Engineer: What is the target here, and where does the binder sit?

Analyst: The target is subunit F of a V-type ATP synthase, a rotary enzyme, from an archaeon of the Altiarchaeales; the sequence may cover only one domain. The binder, a minibinder with two interface helices, covers a largely apolar surface built from helices, strand residues and loops, with acidic side chains scattered around it. Structures and outcomes here are all computed, so experiments could show different effects on binding.

Engineer: These are the sequences we start from, and the starting design is the first lead.

Target: MAKLYVIGDLLTIRGLELAGVKESYIANRADALQIFEEVLQKTGEEDIIAVGHSVFDEVKEKIKKADRIVVEIPDITGAGEDKTSALIKSAVGRDVGM

Starting binder: MSKLIKKLLKTAKEFRKDKKARRKILYNIQKAIYKYAKAAAKGSKDSEKEAEKLLKIIKKLAKEFKKLSIKVEKKWKKLEKLAKKIKKAKQ

Predicted starting complex, target first:
């Protein structure tokens, strides 16, 4: 039976534990990679690993190499930088609104 | 030069469309995770069956997210190559 494993900051994990998630791991930016690697050792290909937005970038490169189903628990604000506009401006010399 | 810029802008539009689709999948995964947690906490036979269904839904969405993420990454790399070509052509 596939299981859900959740890695995230304290607030994210406390909320999910109260909701009933059993395989949860509290991480910060300093230890997120180590905790992700420990979860990889406990999981198989059928398991799902959910990683909170606050620590997702710290494990992003390891996710690319892992043979696992990994998802991000997003920040609802959508706070990501628009790198596409910056790339266009750098190459073309102006922002063309895309 | 004008052809390269046109290709860059077209690829950027497609990239943003794919990112939007991927974010929609991610939102649906988040909803499913919270529904799963609530169902798992209730402990009845019906809620445990719902939790199992939700895990299957999360797994399916996660596989779709992974496929779309590969497509998004390929388009970003294409954008970077086009941007480098345009910068070289100006010099």
């Amino acid at each position: 039976m596939a299981k859900l494993y959740v890695i995230g900051d304290l607030l994210t994990i406390r909320g999910l534990e109260l909701a009933g998630v059993k395989e949860s791991y509290i991480a910060n930016r300093a230890d997120a990679l180590q905790i992700f690697e420990e979860v990889l050792q406990k999981t198989g290909e059928e398991d799902i690993i959910a990683v909170g937005h606050s620590v997702f970038d710290e494990v992003k490169e390891k996710i690319k190499k892992a043979d696992r189903i990994v998802v991000e628990i997003p920040d609802i604000t959508g706070a990501g930088e628009d790198k596409t506009s910056a790339l266009i401006k750098s190459a073309v010399g102006r922002d063309v609104g895309m | 030069m004008s052809k390269l810029i046109k290709k860059l802008l077209k690829t950027a539009k497609e990239f943003r469309k794919d990112k939007k689709a991927r974010r929609k999948i991610l939102y649906n995964i988040q909803k499913a995770i919270y529904k799963y947690a609530k169902a798992a906490a209730k402990g009845s036979k019906d809620s445990e069956k719902e939790a199992e269904k939700l895990l299957k839904i999360i797994k399916k969405l996660a596989k779709e997210f992974k496929k779309l993420s590969i497509k998004v990454e390929k388009k970003w790399k294409k954008l970077e190559k086009l941007a480098k070509k345009i910068k070289k052509a100006k010099q």

Engineer: The first variant is Gln30Glu + Lys59Leu. On helix 1, the binder's Gln30 packs against the target's Pro74. On helix 2, Lys59 forms a salt bridge with the target's Glu46 and lies against Ile48 and Ile69. Is the pair tolerated without loss of predicted affinity?

Analyst: No, predicted affinity is plainly lost, and the starting design remains the current lead. The model places neither new side chain reliably. Leucine cannot pair with Glu46, which may contribute, but the two substitutions are not separated.

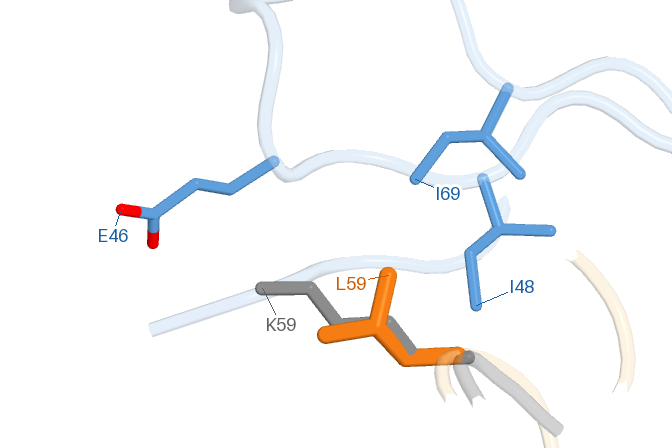
Close-up of Lys59Leu with the target's Glu46, Ile48 and Ile69; the old side chain is gray, the new one orange and the target's residues blue. Only one of the repeated predictions is pictured each time, with dashes for its possible hydrogen bonds; the text counts only contacts that most of the models share.

Engineer: Next, Ala41Lys + Lys90Gln. Ala41, on helix 1, only grazes the target's Ala19 and Gly20. Lys90, near the end of helix 2, hydrogen-bonds to the backbone of the target's Ala91 and Val92. Would this disrupt predicted binding?

Analyst: No, predicted binding looks undisturbed, with no gain to carry forward, so the lead stays. Neither new side chain has a dependable position in the model, and the contacts do not explain the result further.

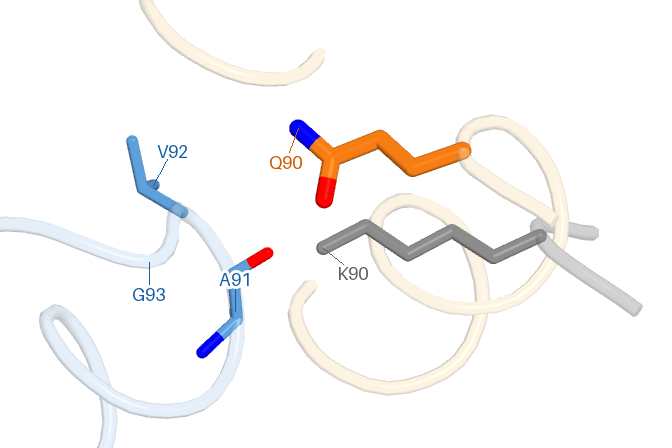
Close-up of Lys90Gln with the target's Ala91, Val92 and Gly93.

Engineer: Now a single substitution, Phe65Gln. Phe65 is on helix 2 and has only slight contact with the target's Val70. Does the change bring about stronger predicted binding than the current lead?

Analyst: Yes, much stronger binding is predicted, and Phe65Gln is carried forward. Gln65 hydrogen-bonds to the backbone of the target's Glu72 and packs against that residue. Elsewhere, the binder's Arg22 gains a salt bridge with Glu72, while Phe15 loses its packing on Thr84. A likely reason is that glutamine can hydrogen-bond here and phenylalanine's side chain cannot.

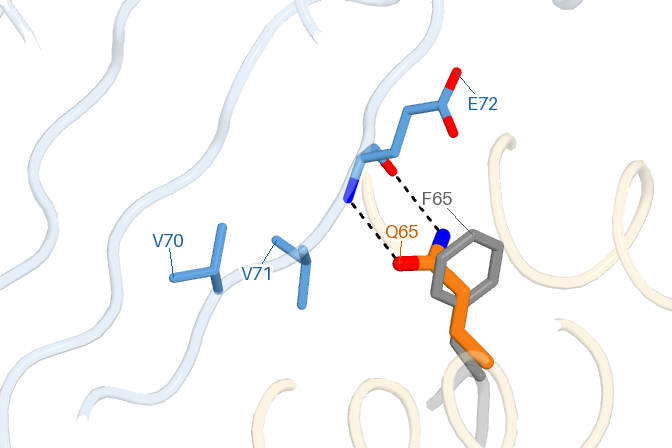
Close-up of Phe65Gln with the target's Val70, Val71 and Glu72.

Engineer: On that lead, Lys59Arg + Lys90Leu. Lys59 now hydrogen-bonds to the backbone of the target's Glu46 and packs on Ile48 and Ile69. Lys90 bonds to the backbone of Ala91 and Val92 and packs on Val92. Is this tolerated?

Analyst: Yes, tolerated, with predicted affinity about unchanged; the lead is kept. Arg59 reproduces the contacts of Lys59, and Leu90 keeps only the packing on Val92. Arginine's matching positive charge probably helps it stand in for lysine.

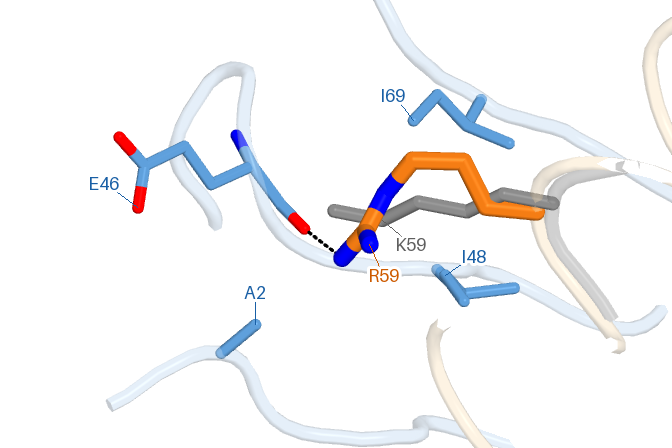
Close-up of Lys59Arg with the target's Ala2, Glu46, Ile48 and Ile69.

Engineer: Then Ala37Tyr + Ile86Val. Ala37, on helix 1, packs against the target's Ala19, Gly20 and Val21; Ile86, on helix 2, packs against Ala91. Would this disrupt predicted binding?

Analyst: Yes, binding is predicted to be plainly weaker, so the lead stands. Tyr37 gains a hydrogen bond to the backbone of the target's Leu4 but gives up Ala19. Val86 touches Ala91 and Val92, while the neighboring Lys87 loses its contacts with Ser90 and Ala91. Tyrosine's bulk may suit this spot poorly, though the valine could share the blame.

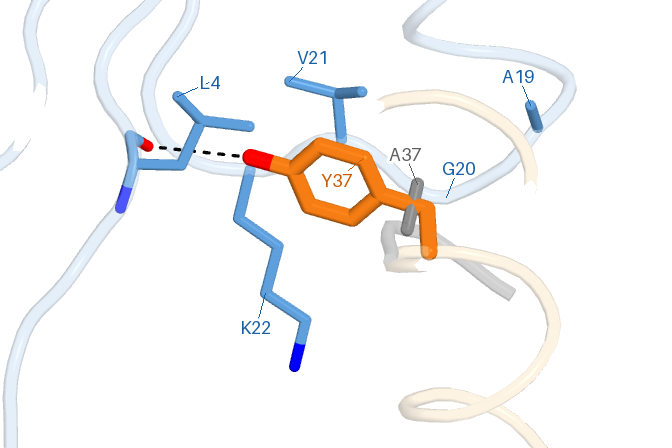
Close-up of Ala37Tyr with the target's Leu4, Ala19, Gly20, Val21 and Lys22.

Engineer: Phe15Arg is next, alone. Phe15 sits on helix 1 and makes only light contact with the target's Thr84. Does arginine give stronger predicted binding?

Analyst: No, predicted binding weakens plainly, and the lead is unchanged. Arg15 does hydrogen-bond to Thr84, but the adjacent Arg16 loses its salt bridge with the target's Asp82 and its hydrogen bond to Ser85. Two neighboring positive charges may interfere with each other.

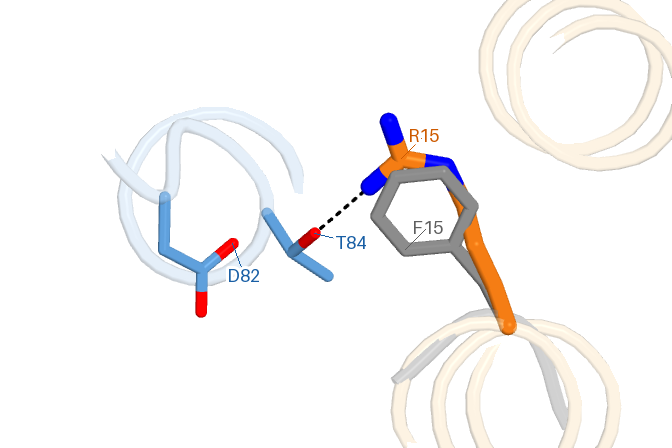
Close-up of Phe15Arg with the target's Asp82 and Thr84.

Engineer: Ala62Asn + Leu79Ile, both on helix 2. Ala62 lightly touches the target's Ile69 and Val71; Leu79 lightly touches Thr84 and Leu87. Is this tolerated without loss of predicted affinity?

Analyst: No, the predicted loss is large, and the lead holds. Asn62 hydrogen-bonds to the backbone of the target's Val70 and packs on Val71, while Ile79 barely reaches Leu87. Farther away, the binder's Leu26 loses Ile73. The local contacts do not account for so large a drop, nor show which substitution matters.

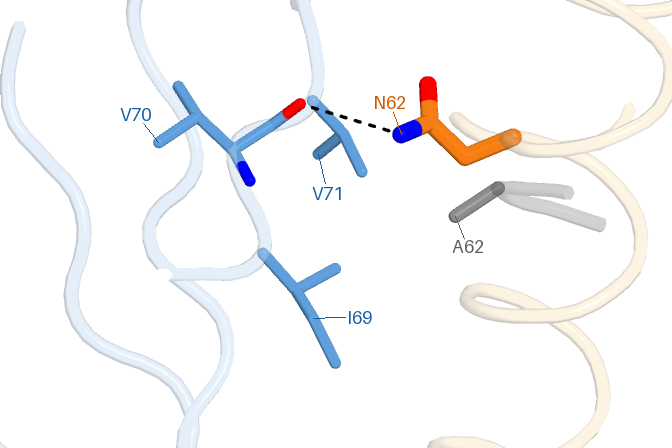
Close-up of Ala62Asn with the target's Ile69, Val70 and Val71.

Engineer: Glu48Asp + Lys59Asp, again on helix 2. Glu48 has no lasting contact with the target. Lys59 holds the backbone of Glu46 and packs on Ile48 and Ile69. Would this disrupt predicted binding?

Analyst: Yes, predicted binding is badly disrupted, and the lead remains. Asp59 loses the hydrogen bond and only skims Ile48 and Ile69, while Asp48 just brushes Met1. A negative charge near the target's Glu46 is probably unfavorable, although the variant does not isolate position 59.

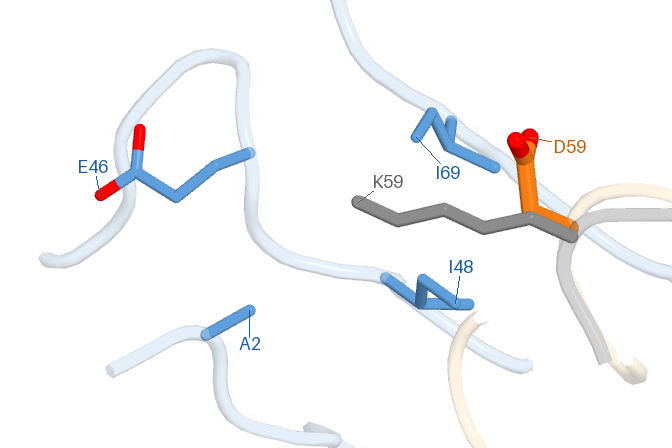
Close-up of Lys59Asp with the target's Ala2, Glu46, Ile48 and Ile69.

Engineer: Leu26Gln stands alone. Leu26, on helix 1, packs against the target's Glu72, Ile73, Pro74 and Ala79. Does glutamine bring stronger predicted binding?

Analyst: No, binding is predicted to be plainly weaker; the lead is retained. Gln26 gains a hydrogen bond to Glu72 and still packs on Glu72 and Pro74, but loses Ile73 and Ala79. The new polar contact probably does not repay the lost apolar packing.

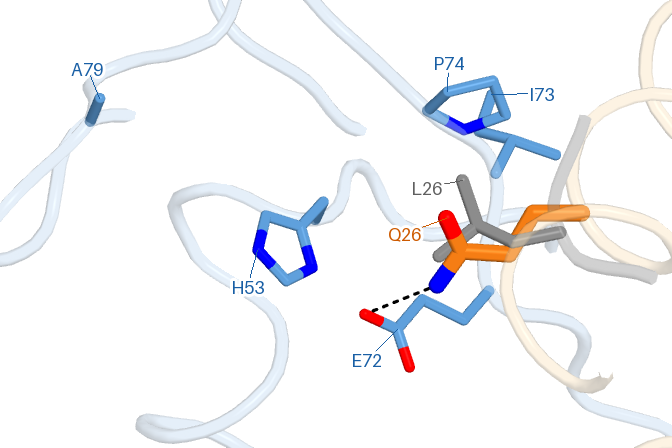
Close-up of Leu26Gln with the target's His53, Glu72, Ile73, Pro74 and Ala79.

Engineer: Leu8Ile + Ala62Gly. Leu8, on helix 1, packs on the target's Ile88; Ala62 has its light contact with Ile69 and Val71. Is this tolerated?

Analyst: No, there is a plain loss of predicted affinity, and the lead stays. Ile8 still packs on Ile88, and Gly62 grazes only Val71. The binder's Leu26 also loses Ile73. These contacts leave the cause open.

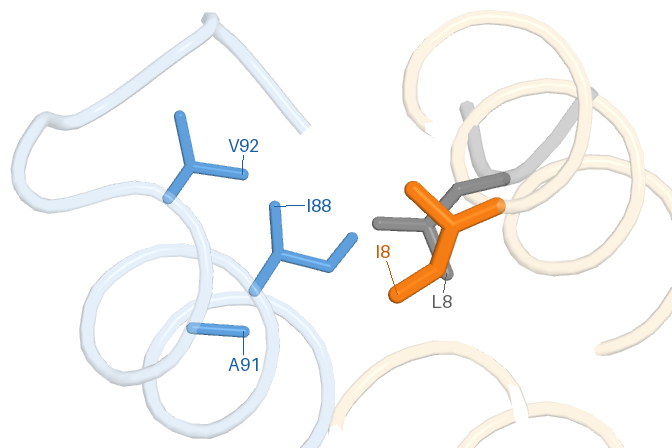
Close-up of Leu8Ile with the target's Ile88, Ala91 and Val92.

Engineer: Arg23Thr + Ala37Gly, both on helix 1. Arg23 packs on the target's Ala79, and Ala37 on Ala19, Gly20 and Val21. Would this disrupt predicted binding?

Analyst: No, it plainly enhances predicted binding, and both substitutions join the lead. Thr23 and Gly37 touch their old partners only lightly. Elsewhere, the binder's Phe15 packs on Thr84, Ile29 on Ile73 and Ile33 on Leu16. The smaller side chains may allow this closer apolar packing, but their separate shares are unknown.

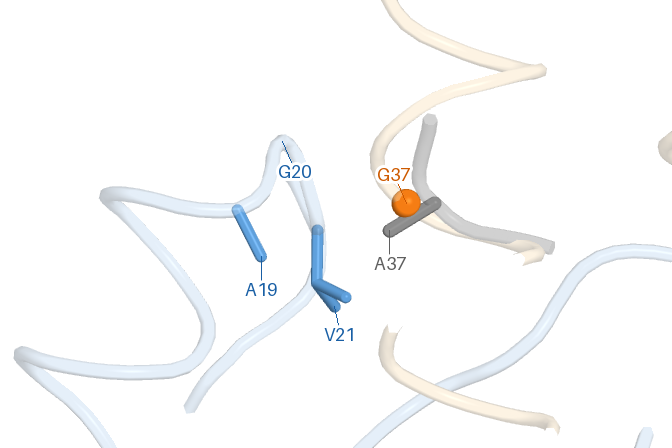
Close-up of Ala37Gly with the target's Ala19, Gly20 and Val21.

Engineer: Now Gln65Phe, which restores the original residue in the new lead. Gln65 hydrogen-bonds to the backbone of the target's Glu72 and packs on it. Does phenylalanine give stronger predicted binding?

Analyst: No, predicted binding weakens greatly, and Gln65 stays. Phe65 finds no lasting contact, the binder's Arg22 loses its salt bridge with Glu72, and Leu26 loses Ile73 and Ala79. The missing side-chain hydrogen bond is a likely part of the reason.

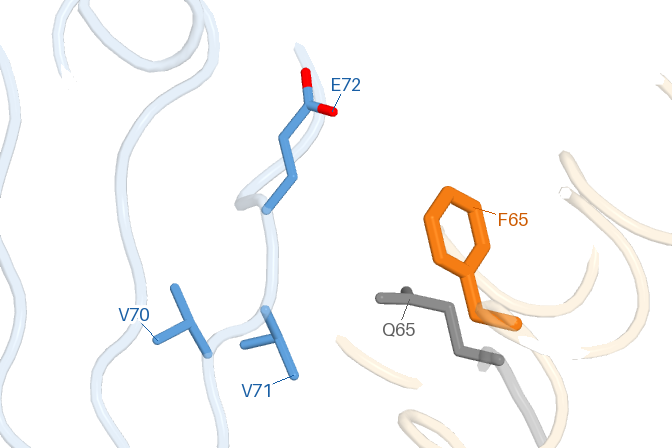
Close-up of Gln65Phe with the target's Val70, Val71 and Glu72.

Engineer: Tyr27Ile + Gln30Arg, on helix 1. Tyr27 packs on the target's Pro74 and Ala79. Gln30 packs on Pro74 and hydrogen-bonds to its backbone. Is this tolerated?

Analyst: No, a large loss of affinity is predicted, and the lead is kept. Arg30 preserves both contacts of Gln30, whereas Ile27 only grazes Pro74. Losing the broad aromatic side chain of Tyr27 is a plausible cause, but not an isolated one.

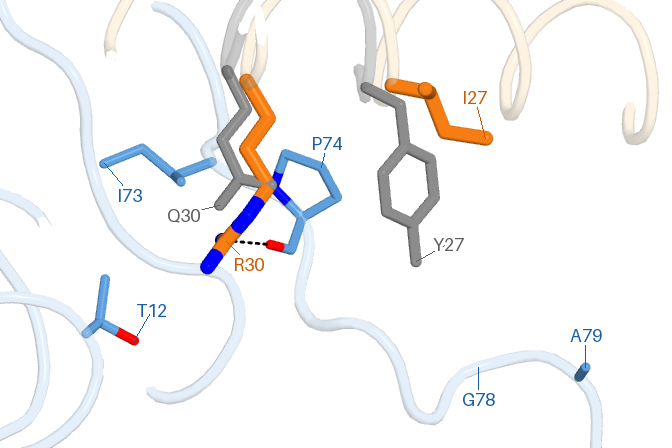
Close-up of Gln30Arg and Tyr27Ile with the target's Thr12, Ile73, Pro74, Gly78 and Ala79.

Engineer: Leu26Lys, alone. Leu26 still packs on the target's Glu72, Ile73, Pro74 and Ala79. Would lysine disrupt predicted binding?

Analyst: Yes, binding is predicted to be plainly weaker, leaving the lead in place. Lys26 forms a salt bridge with Glu72 and a hydrogen bond to the backbone of Ala79, but loses its packing on Ile73 and Pro74. The binder's Arg22 also gives up its own salt bridge with Glu72. As with glutamine, polar gains probably fail to replace apolar packing.

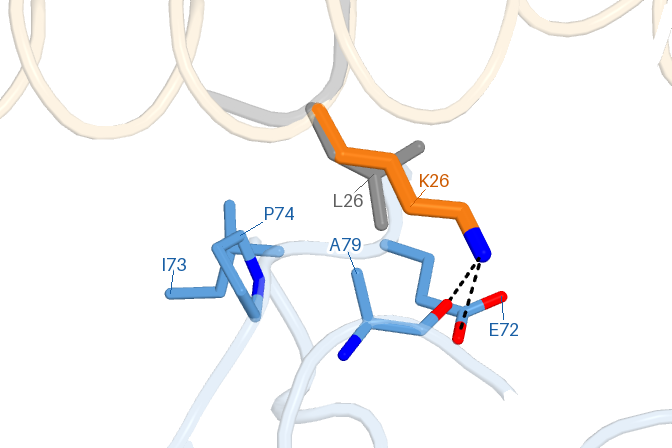
Close-up of Leu26Lys with the target's Glu72, Ile73, Pro74 and Ala79.

Engineer: Leu55Glu + Ala62Met, on helix 2. Leu55 packs on the target's Ala2 and Ile48, and Ala62 touches Ile69 and Val71 lightly. Does this bring stronger predicted binding?

Analyst: No, predicted binding weakens greatly; the lead does not change. Neither new side chain settles into a reliable position. A charged glutamate is a poor substitute for leucine beside Ala2 and Ile48, which may explain part of the loss.

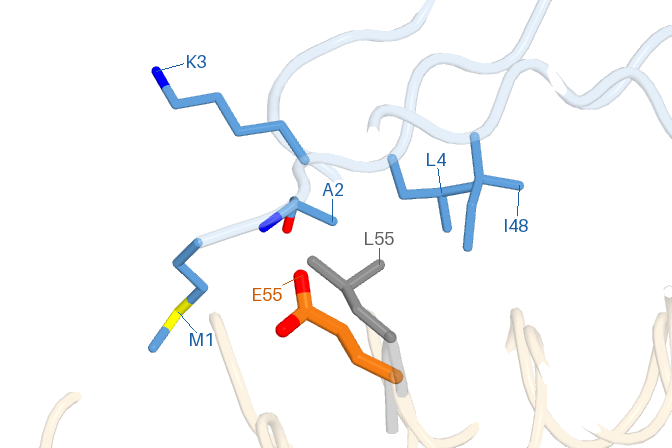
Close-up of Leu55Glu with the target's Met1, Ala2, Lys3, Leu4 and Ile48.

Engineer: Ile29Glu + Ile58Val. Ile29, on helix 1, packs on the target's Val71 and Ile73; Ile58, on helix 2, packs on Ile48. Is this tolerated?

Analyst: No, the predicted loss of affinity is large, and the lead stands. Glu29 keeps Val71 but loses Ile73, while Val58 keeps Ile48 and adds Val71. The charge placed among apolar residues is the likelier culprit, though the pair was not split.

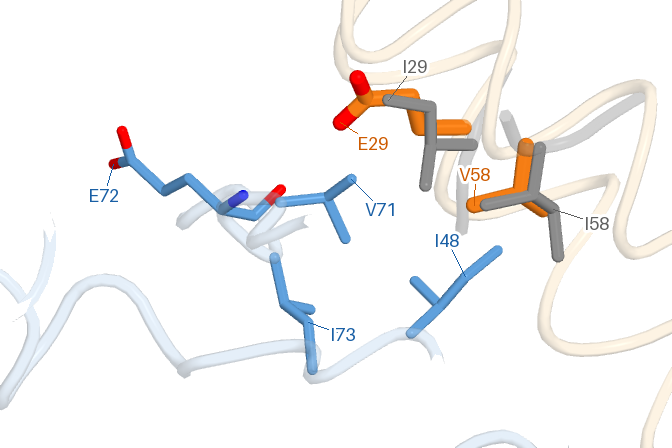
Close-up of Ile29Glu and Ile58Val with the target's Ile48, Val71, Glu72 and Ile73.

Engineer: Finally, Gln65Gly + Glu80Ile, on helix 2. Gln65 has its hydrogen bond to the backbone of Glu72, and Glu80 barely touches the target's Leu87. Would this disrupt predicted binding?

Analyst: Yes, predicted binding is plainly weaker, so the lead is unchanged. Gly65 makes no lasting contact. Ile80 packs on Leu87, but the binder's Leu79 loses that same residue. Glycine has no side chain to replace glutamine's hydrogen bond, a probable contributor.

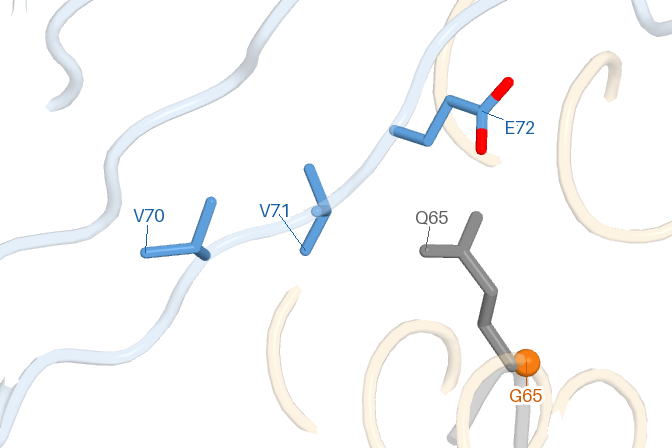
Close-up of Gln65Gly with the target's Val70, Val71 and Glu72.

Engineer: Which design is best overall?

Analyst: The one carrying Phe65Gln, Arg23Thr and Ala37Gly, with predicted binding far stronger than the starting design's.

Final binder: MSKLIKKLLKTAKEFRKDKKARTKILYNIQKAIYKYGKAAAKGSKDSEKEAEKLLKIIKKLAKEQKKLSIKVEKKWKKLEKLAKKIKKAKQ

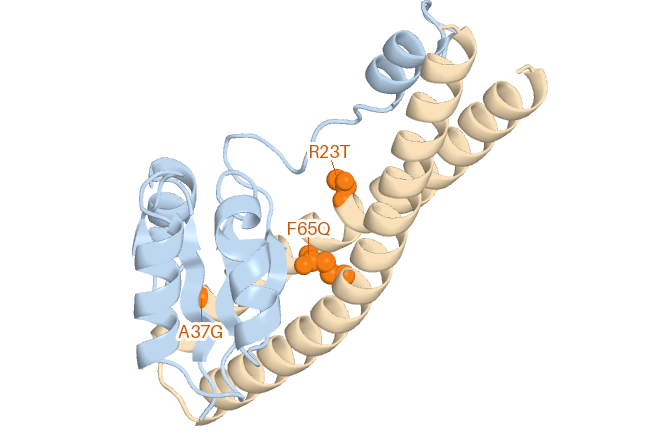
The whole final complex, with the target pale blue, the binder pale orange and the side chains that differ from the start as orange spheres.

Engineer: So what does this target want from a binder?

Analyst: The predictions favor an apolar core on helix 1. Leu26, Ile29 and Ile33 cover the target's Leu4, Leu16, Val71 and Ile73, with Tyr27 against Pro74 and Ala79. The evidence is clearest at position 26, where glutamine and lysine each weaken predicted binding on their own. Glutamate at 29 and isoleucine at 27 also look unfavorable, but were tried only in pairs.

On helix 2, position 65 favors glutamine, which reaches the backbone of Glu72; phenylalanine is much worse there. Position 59 appears to want a positive charge near Glu46: arginine is tolerated, while the variants with leucine or aspartate lose out. Leu55 probably needs to stay apolar beside Ala2 and Ile48.

Position 37 seems to prefer a small residue near Ala19 and Gly20, though both tests there included a second substitution. Position 90 looks forgiving, since glutamine and leucine both appear in variants with unchanged predictions. What to avoid is charge or polarity within the apolar core, a negative charge facing Glu46, and arginine at position 15, beside Arg16. Position 62 stays unresolved: every variant changing it fares worse, but always with another substitution.